The target is a bacterial PAS domain S-box protein.

Target sequence: MSADEIKSSENGKENTMEREELFSATFEQAAVGIAHMAPDGQWLRVNRKLCDIVGYSRDELIKLTFQDITFPADLETDLEYVRQMLADEIKTYSMEKRYIRKDKSIVWINLTVSLVRKHSGEPEYFISVVEDIMGHKQAEAALRETQRQLTLLIANLPGVVYRCRWKLGTHP

Starting nanobody, numbered sequentially along the chain: EVQLVESGGGLVQTGDSLRLSCAASGSILGANSVAWFRQAPGKQRELVARVFSSGEEVYADFAKVRFTISRDTAKQTVYLQMSSLRPEDTAVYYCAVIVNWRQYWGQGTQVTVSS

Structure prediction before any mutation:
């Protein structure tokens, strides 16, 4: 091997390590939960934010599967999307669903999933992005309750009924 | 249709050993993730041990030394060998399997460890 070939090999190795370090820092420090999952639902890699959202340590979470932490009523919709992705009918999906934290409390999250395939076309792993949306859910519930109260108030106004009777009764 | 039936629970004394069995319908245990969970009264259901579809085995910290998960594919049965049992191991033990990304549960078997 010439000195140029040795230097080229060493530069390629250094560039690869720099890219791996950048990926690791981005993955770990991201403001959203990120995971890689095996086709059977095993958490292969999880970042710090995901652990914080669900209240499990990394060591605990990698022993579980996404089925273990998904609120039961939400699991069927998620599994139908997974089936479609594996059948190559869709490339990505997003849904709101509930996770069950370690302490039994419920957290609403927005889940976005894509599937990485090998060159053979065989599934390799899923990429999941998890956003905590409890604040958005609480705001929606408050707005819905306010709108319900307004609707009930309007429906009970005496003038509305009186005006309808006048209109119906006065013209041919 | 996935059916799981646990057996082998009972009343035992501190220090005893016990082997739990989970019989599965069909030929599902050789290629699928299989786990044992337990739930004591008033507590959360918690993982005891799991073997993933890759064959990798994982154990909760309390189980690492004293418990062993295993499979017999000829009998379509998964086992949990428990030794050196303690009163805190008292719980209902559940078998679970993941088939086509769905998790199925057995009805559970009671293990009670007296002092």
């Amino acid at each position: 091997m010439s000195a140029d070939e040795i230097k080229s090999s060493e530069n390629g190795k250094e560039n690869t390590m720099e890219r791996e370090e950048l990926f690791s820092a981005t993955f770990e420090q991201a403001a959203v939960g990120i995971a890689h999952m095996a086709p059977d639902g095993q958490w292969l890699r999880v970042n710090r934010k995901l652990c914080d959202i669900v209240g499990y340590s990394r060591d605990e979470l990698i022993k579980l599967t996404f089925q273990d932490i998904t609120f039961p009523a939400d699991l069927e919709t998620d599994l139908e999307y997974v089936r479609q992705m594996l059948a190559d009918e869709i490339k990505t999906y997003s849904m709101e669903k509930r996770y069950i934290r370690k302490d039994k409390s419920i957290v609403w999250i927005n889940l976005t999933v894509s599937l990485v395939r090998k060159h053979s076309g065989e599934p390799e792993y899923f990429i999941s992005v998890v956003e905590d949306i409890m604040g958005h859910k609480q705001a929606e519930a408050a707005l819905r309750e306010t709108q319900r109260q307004l609707t009930l108030l309007i429906a009970n106004l005496p003038g509305v009924v009186y005006r309808c009777r006048w209109k119906l009764g006065t013209h041919p | 249709e996935v059916q799981l039936v646990e057996s082998g629970g009972g009343l035992v004394q501190t220090g005893d050993s016990l082997r739990l069995s989970c019989a599965a319908s069909g030929s599902i245990l050789g290629a699928n993730s299989v786990a044992w969970f337990r739930q004591a009264p008033g507590k959360q259901r918690e993982l005891v041990a799991r073997v993933f579809s890759s064959g990798e085995e994982v154990y909760a910290d309390f189980a690492k030394v004293r418990f062993t998960i295993s499979r017999d594919t000829a009998k379509q049965t998964v086992y949990l060998q428990m030794s050196s049992l303690r009163p805190e191991d008292t719980a209902v033990y559940y078998c679970a399997v993941i088939v086509n990304w769905r998790q199925y549960w057995g009805q559970g078997t009671q293990v009670t460890v007296s002092s």

Every structure and outcome here reflects a computer prediction of the interface, not a laboratory measurement.

Is the interaction likely to be reinforced by threonine in place of the binder's Ser33, which only grazes target Asp40? Yes, it is predicted to be reinforced, and this mutant becomes the baseline. Thr33 grazes the same residue, and binder Trp101 loses a hydrogen bond to the backbone of target Pro39, so the contacts do not explain the gain.

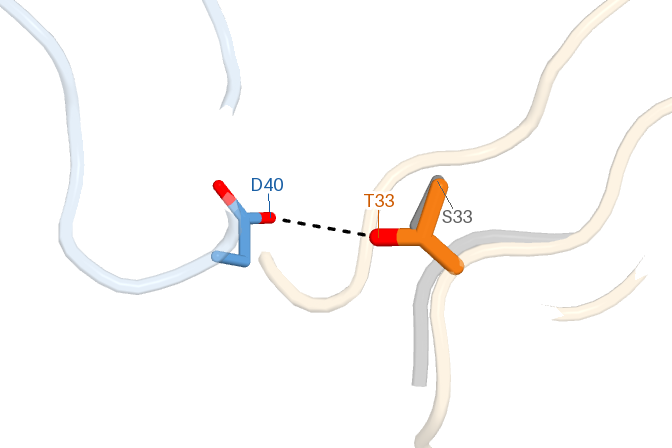
Threonine in place of Ser33 near target Asp40, with the old side chain gray, the new one orange and the target blue. These views use one predicted model apiece and draw its polar contacts as dashes; the text goes by what most predictions agree on, which may be fewer bonds.

True or false: asparagine in place of Ser54 and methionine in place of Arg102 would cost the binder some binding. Ser54 brushes target Asp40 and Gln42, while Arg102 forms a salt bridge with target Glu76 and rests on Leu79. True, predicted binding drops. Asn54 brushes only Gln42, and Met102 keeps the Leu79 contact but has no charge to offer Glu76, the likely cost.

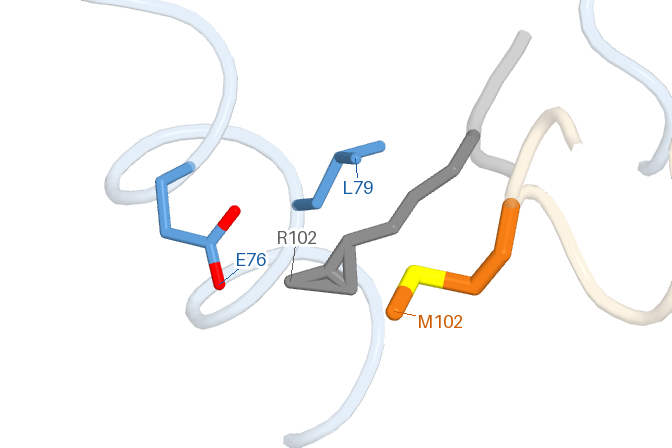
Methionine in place of Arg102, with target Glu76 and Leu79.

Could tryptophan in place of Ser53, which hydrogen-bonds to target Asp40, and tyrosine in place of Ser54 give the binder a tighter hold? No, a far looser hold is predicted, with no reliable placement on the target. Two large rings probably crowd a turn suited to small polar residues.

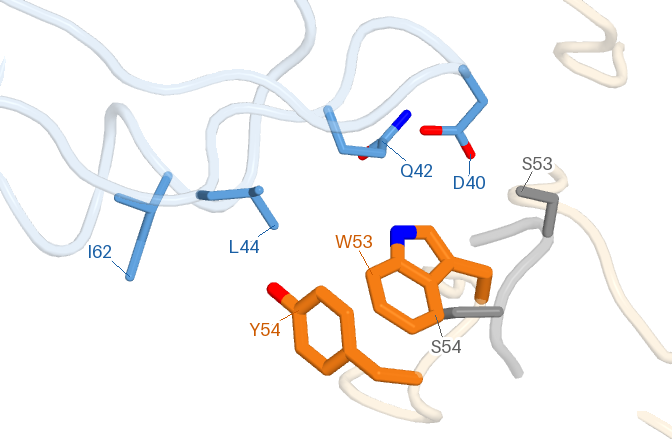
Tryptophan and tyrosine in place of Ser53 and Ser54, with target Asp40 and Gln42.

Is the interaction likely to be reinforced by serine in place of Thr33, beside target Asp40, and alanine in place of Ile98, which lies against target Thr65? No, it is predicted to be severely undermined, and no convincing complex forms. Since the starting design docks with Ser33, the loss of isoleucine's nonpolar bulk is the stronger suspect.

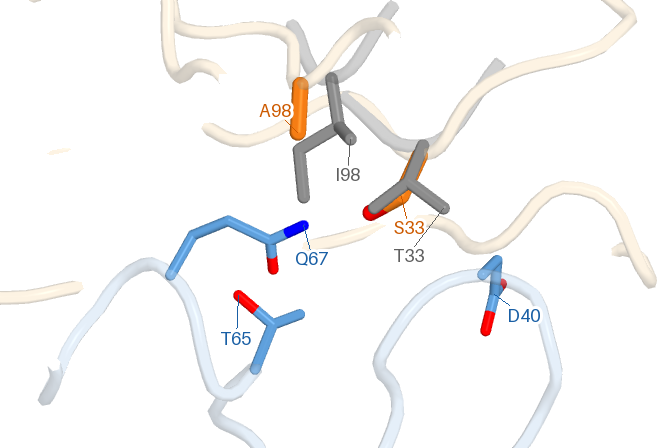
Alanine and serine in place of Ile98 and Thr33, overlaid on the baseline pose with target Asp40, Thr65 and Gln67.

True or false: alanine in place of Phe52, which leans on target Gln42, and threonine in place of nearby Ser54 would weaken binding. True, predicted binding falls sharply, and the binder's position becomes uncertain. Removing the ring may leave a gap, though threonine could share the blame.

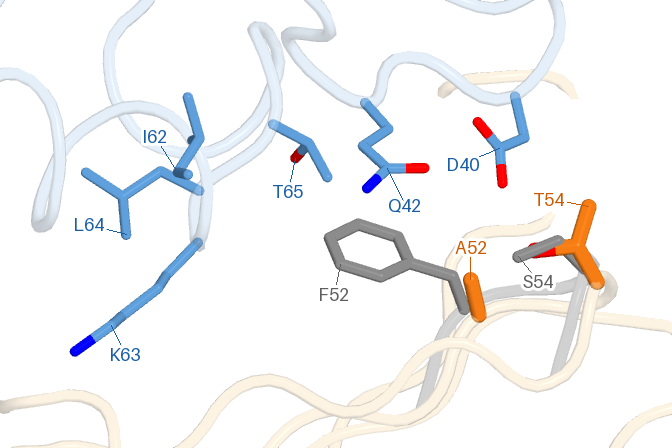
Alanine and threonine in place of Phe52 and Ser54, overlaid on the baseline pose with target Asp40, Gln42 and Thr65.

Could isoleucine in place of Tyr59 and leucine in place of Ile98 tighten the hold? Tyr59's backbone hydrogen-bonds to target Lys63, and Ile98 meets target Thr65. No, the modelled hold is much looser. Leu98 reaches target Thr65 and Gln67, but Ile59 loses its bond. Although two hydrogen bonds appear elsewhere, binder Leu47, Trp101 and Gln103 lose contacts with target Lys63, Leu86 and Asp68, respectively, suggesting a shifted fit.

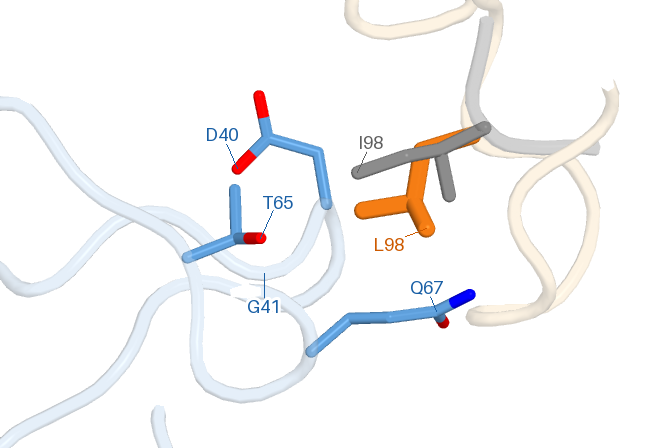
Leucine in place of Ile98, with target Thr65 and Gln67.

Is the interaction likely to be reinforced by valine in place of Arg50? The arginine pairs with target Asp68, covers Thr65 and hydrogen-bonds to Lys63's backbone. No, the computed interaction is badly undermined, leaving no dependable pose. Short, uncharged valine presumably cannot replace either polar link.

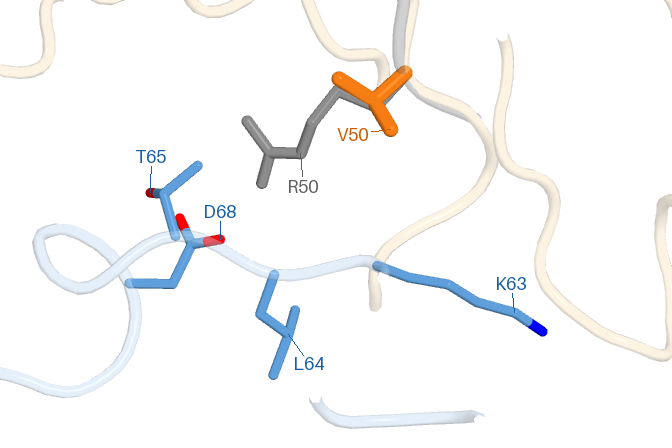
Valine in place of Arg50, overlaid on the baseline pose with target Lys63, Thr65 and Asp68.

True or false: aspartate in place of Val58 and asparagine in place of Ile98, which touch target Lys63 and Thr65 respectively, would cost binding. True, a large loss is predicted, with no clear docking arrangement. One or both sites probably need nonpolar packing, even beside a positively charged lysine.

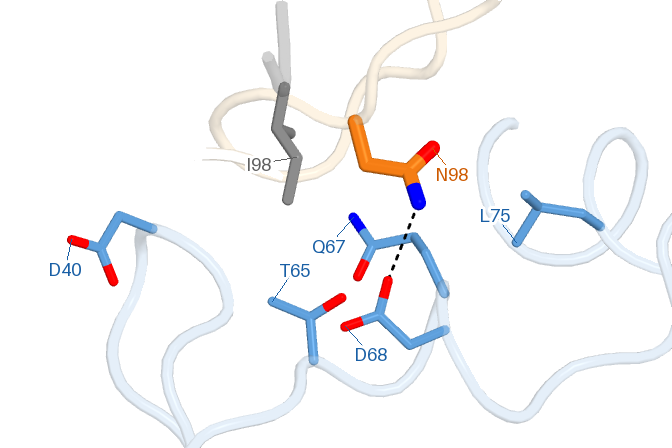
Asparagine in place of Ile98, with target Thr65, Gln67 and Asp68.

Could arginine in place of Phe52 and serine in place of Glu56 give a tighter hold? Both old residues meet target Gln42, one by packing and the other by a hydrogen bond. No, the expected hold is far looser. Arg52 bonds to Gln42 and the backbone of target Ile62, but Ser56 has no lasting contact and binder Arg50 leaves target Thr65. The new bonds apparently cannot make up for what is lost.

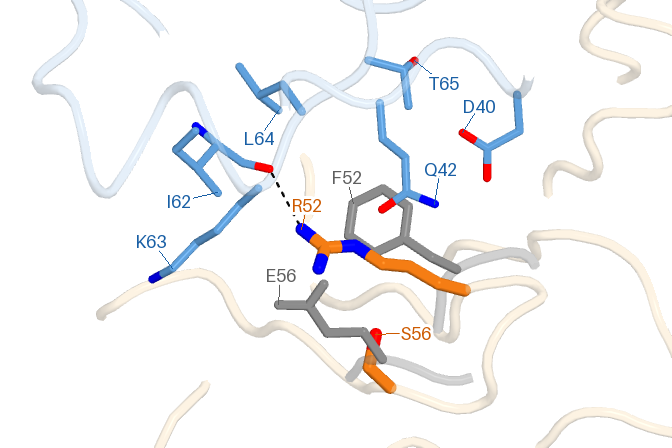
Arginine and serine in place of Phe52 and Glu56, with target Gln42, Ile62 and Thr65.

Is the interaction likely to be reinforced by serine in place of Thr33 and threonine in place of Ser54, both at the edge of target Asp40? No, it is predicted to be greatly undermined, and no trustworthy pose emerges. Because the starting design tolerates Ser33, branched threonine probably fits poorly at position 54.

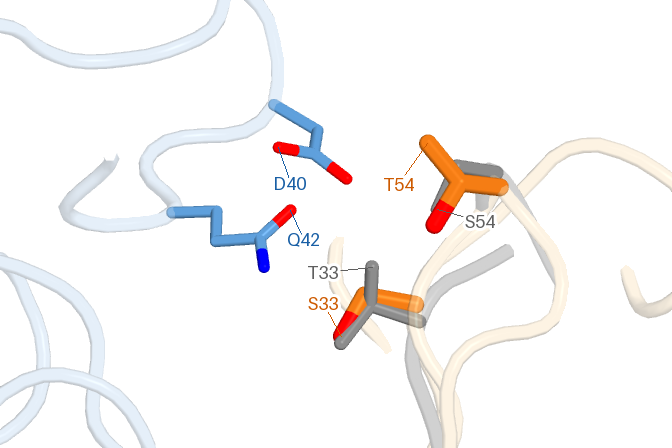
Threonine and serine in place of Ser54 and Thr33, with target Asp40 and Gln42.

True or false: aspartate in place of Glu56 and glutamate in place of Tyr59, hydrogen-bond partners of target Gln42 and Lys63, would cost binding. False; predicted binding stays about the same, and the baseline stands. Both bonds survive, plausibly because aspartate keeps the carboxylate and position 59 bonds through its backbone.

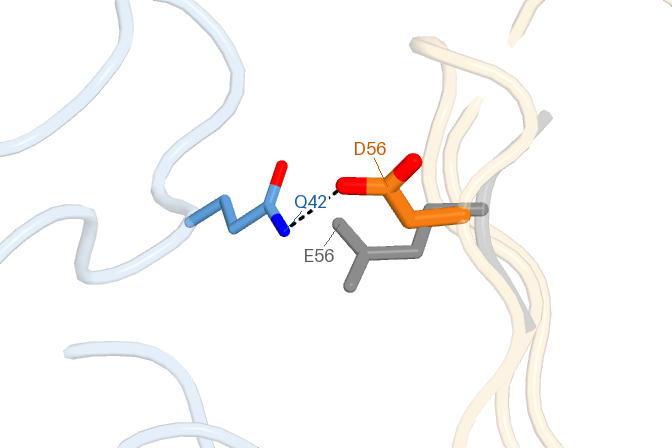
Aspartate in place of Glu56, with target Gln42.

Could valine in place of Thr33, beside target Asp40, and tyrosine in place of Phe52, against target Gln42, tighten the hold? No, the predicted hold is much looser, and the binder cannot be placed with confidence. Losing one hydroxyl or adding the other may spoil a close fit, but the effects cannot be separated.

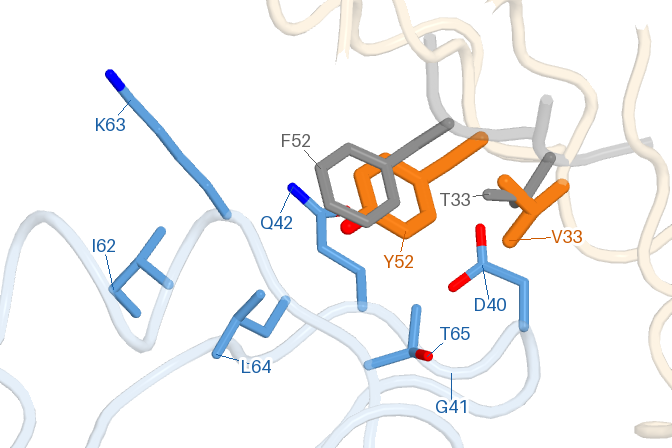
Tyrosine and valine in place of Phe52 and Thr33, with target Asp40, Gly41 and Gln42.

Is the interaction likely to be reinforced by tyrosines in place of Ser53 and Arg102, which bond to target Asp40 and Glu76 respectively? No, the modelled interaction is undermined. The rings settle against target Asp40 and Leu79, but the hydrogen bond and salt bridge vanish, and binder Arg50 slips off target Thr65. Packing seems a poor substitute beside these acidic residues.

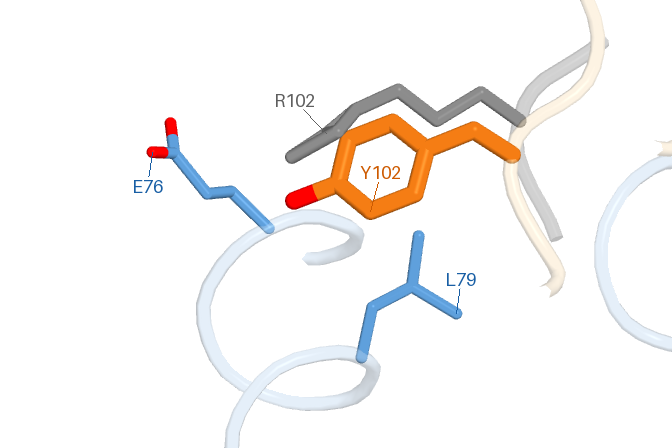
Tyrosine in place of Arg102, with target Glu76 and Leu79.

True or false: serine in place of Leu29, which has no stable target contact, and asparagine in place of Glu56, which bonds to target Gln42, would cost binding. False; predicted binding improves greatly, and both changes enter the baseline. Ser29 stays off the target, and Asn56 keeps the bond. Binder Phe52 and Ser54 gain contacts with target Asp40, and Trp101 with target Gly41. Shedding a negative charge near Asp40 may help, but neither change is tested alone.

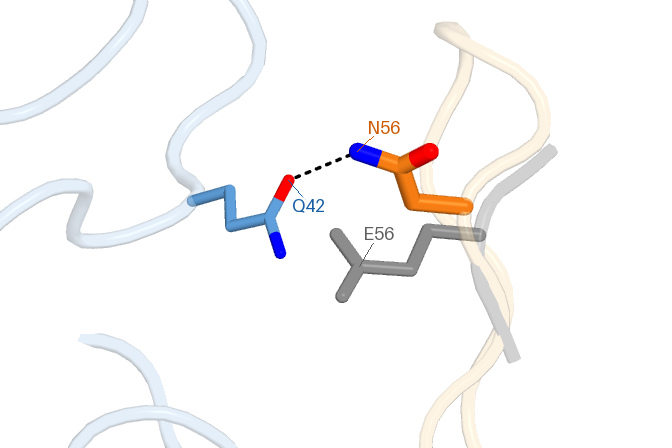
Asparagine in place of Glu56, with target Gln42.

Could glutamate in place of Asn56 and leucine in place of Trp101 give a tighter hold? Asn56 bonds to target Gln42, while Trp101 nestles among target Met37, Pro39, Gly41, Phe66, Val82, Leu86 and Phe126. No, the computed hold is far looser, with no credible pose. Earlier designs dock with Glu56, so leucine probably underfills this hydrophobic pocket.

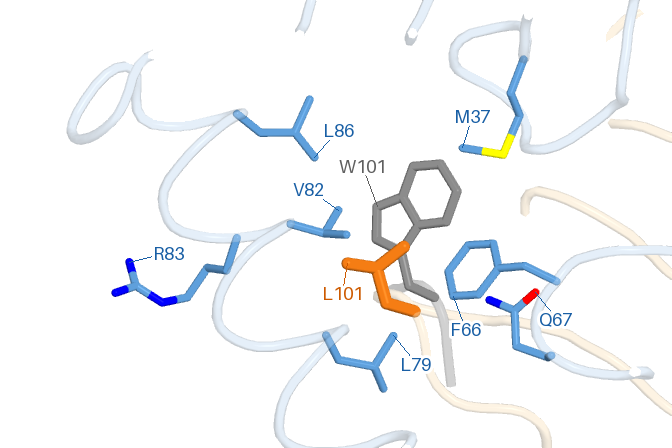
Leucine in place of Trp101, overlaid on the baseline pose with target Met37, Phe66, Val82 and Leu86.

Is the interaction likely to be reinforced by serine in place of Thr33, now skimming target Thr65, and lysine in place of Tyr59, whose backbone bonds to target Lys63? Yes, it is predicted to be reinforced, and both changes join the baseline. Lys59 keeps the backbone bond, and Ser33 makes no consistent contact. Binder Trp101 gains target Leu79, while Ser53 loses its bond to target Asp40. These shifts do not clearly explain the gain.

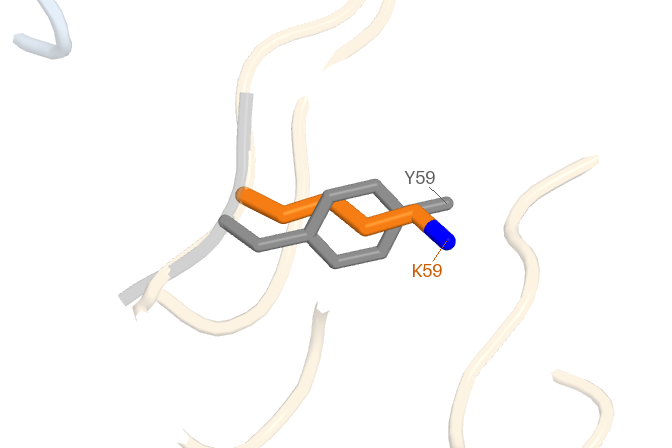
Lysine in place of the binder's Tyr59.

True or false: lysine in place of Arg50, which engages target Lys63, Thr65 and Asp68, would cost binding. True, predicted binding declines. Lys50 keeps the salt bridge and the hydrogen bond but no longer covers Thr65, suggesting that arginine's broad, flat tip matters along with its charge.

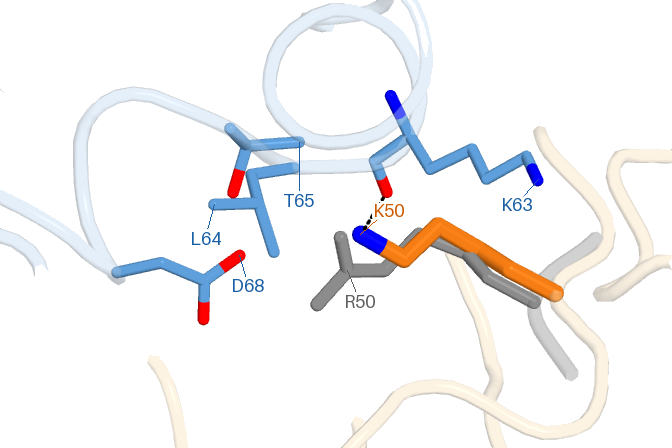
Lysine in place of Arg50, with target Lys63, Thr65 and Asp68.

The best design carries serine in place of Leu29, asparagine in place of Glu56 and lysine in place of Tyr59, with position 33 back to serine. It is predicted to bind far better than the starting nanobody.

Final sequence: EVQLVESGGGLVQTGDSLRLSCAASGSISGANSVAWFRQAPGKQRELVARVFSSGNEVKADFAKVRFTISRDTAKQTVYLQMSSLRPEDTAVYYCAVIVNWRQYWGQGTQVTVSS

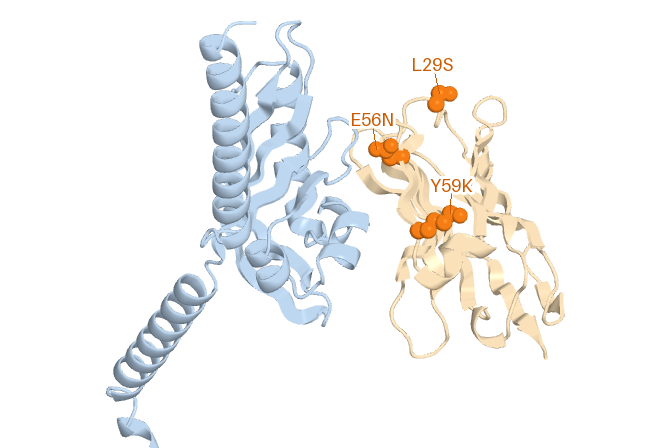
The final complex, with the target pale blue, the binder pale orange and side chains that differ from the start as orange spheres.

The predictions favor a binder that fills the target's hydrophobic pocket with Trp101, sets Ile98 against target Thr65 and Gln67, and lays Phe52 across target Asp40 to Gln42. Around this packing they favor two arginines, Arg50 for target Asp68 and Arg102 for target Glu76. The evidence is most direct for Arg50, since the other positions change only in pairs.

Near target Asp40 and Gln42, the predictions prefer small polar binder residues: serines at 53 and 54 and asparagine at 56. Binder position 59 keeps its backbone bond with tyrosine, glutamate or lysine, though not in the isoleucine mutant. The predictions argue against bulky or branched residues at 53 and 54, smaller or polar replacements for the nonpolar anchors, and giving up either arginine's salt bridge. Even a conservative swap, such as lysine in place of Arg50, can cost predicted binding.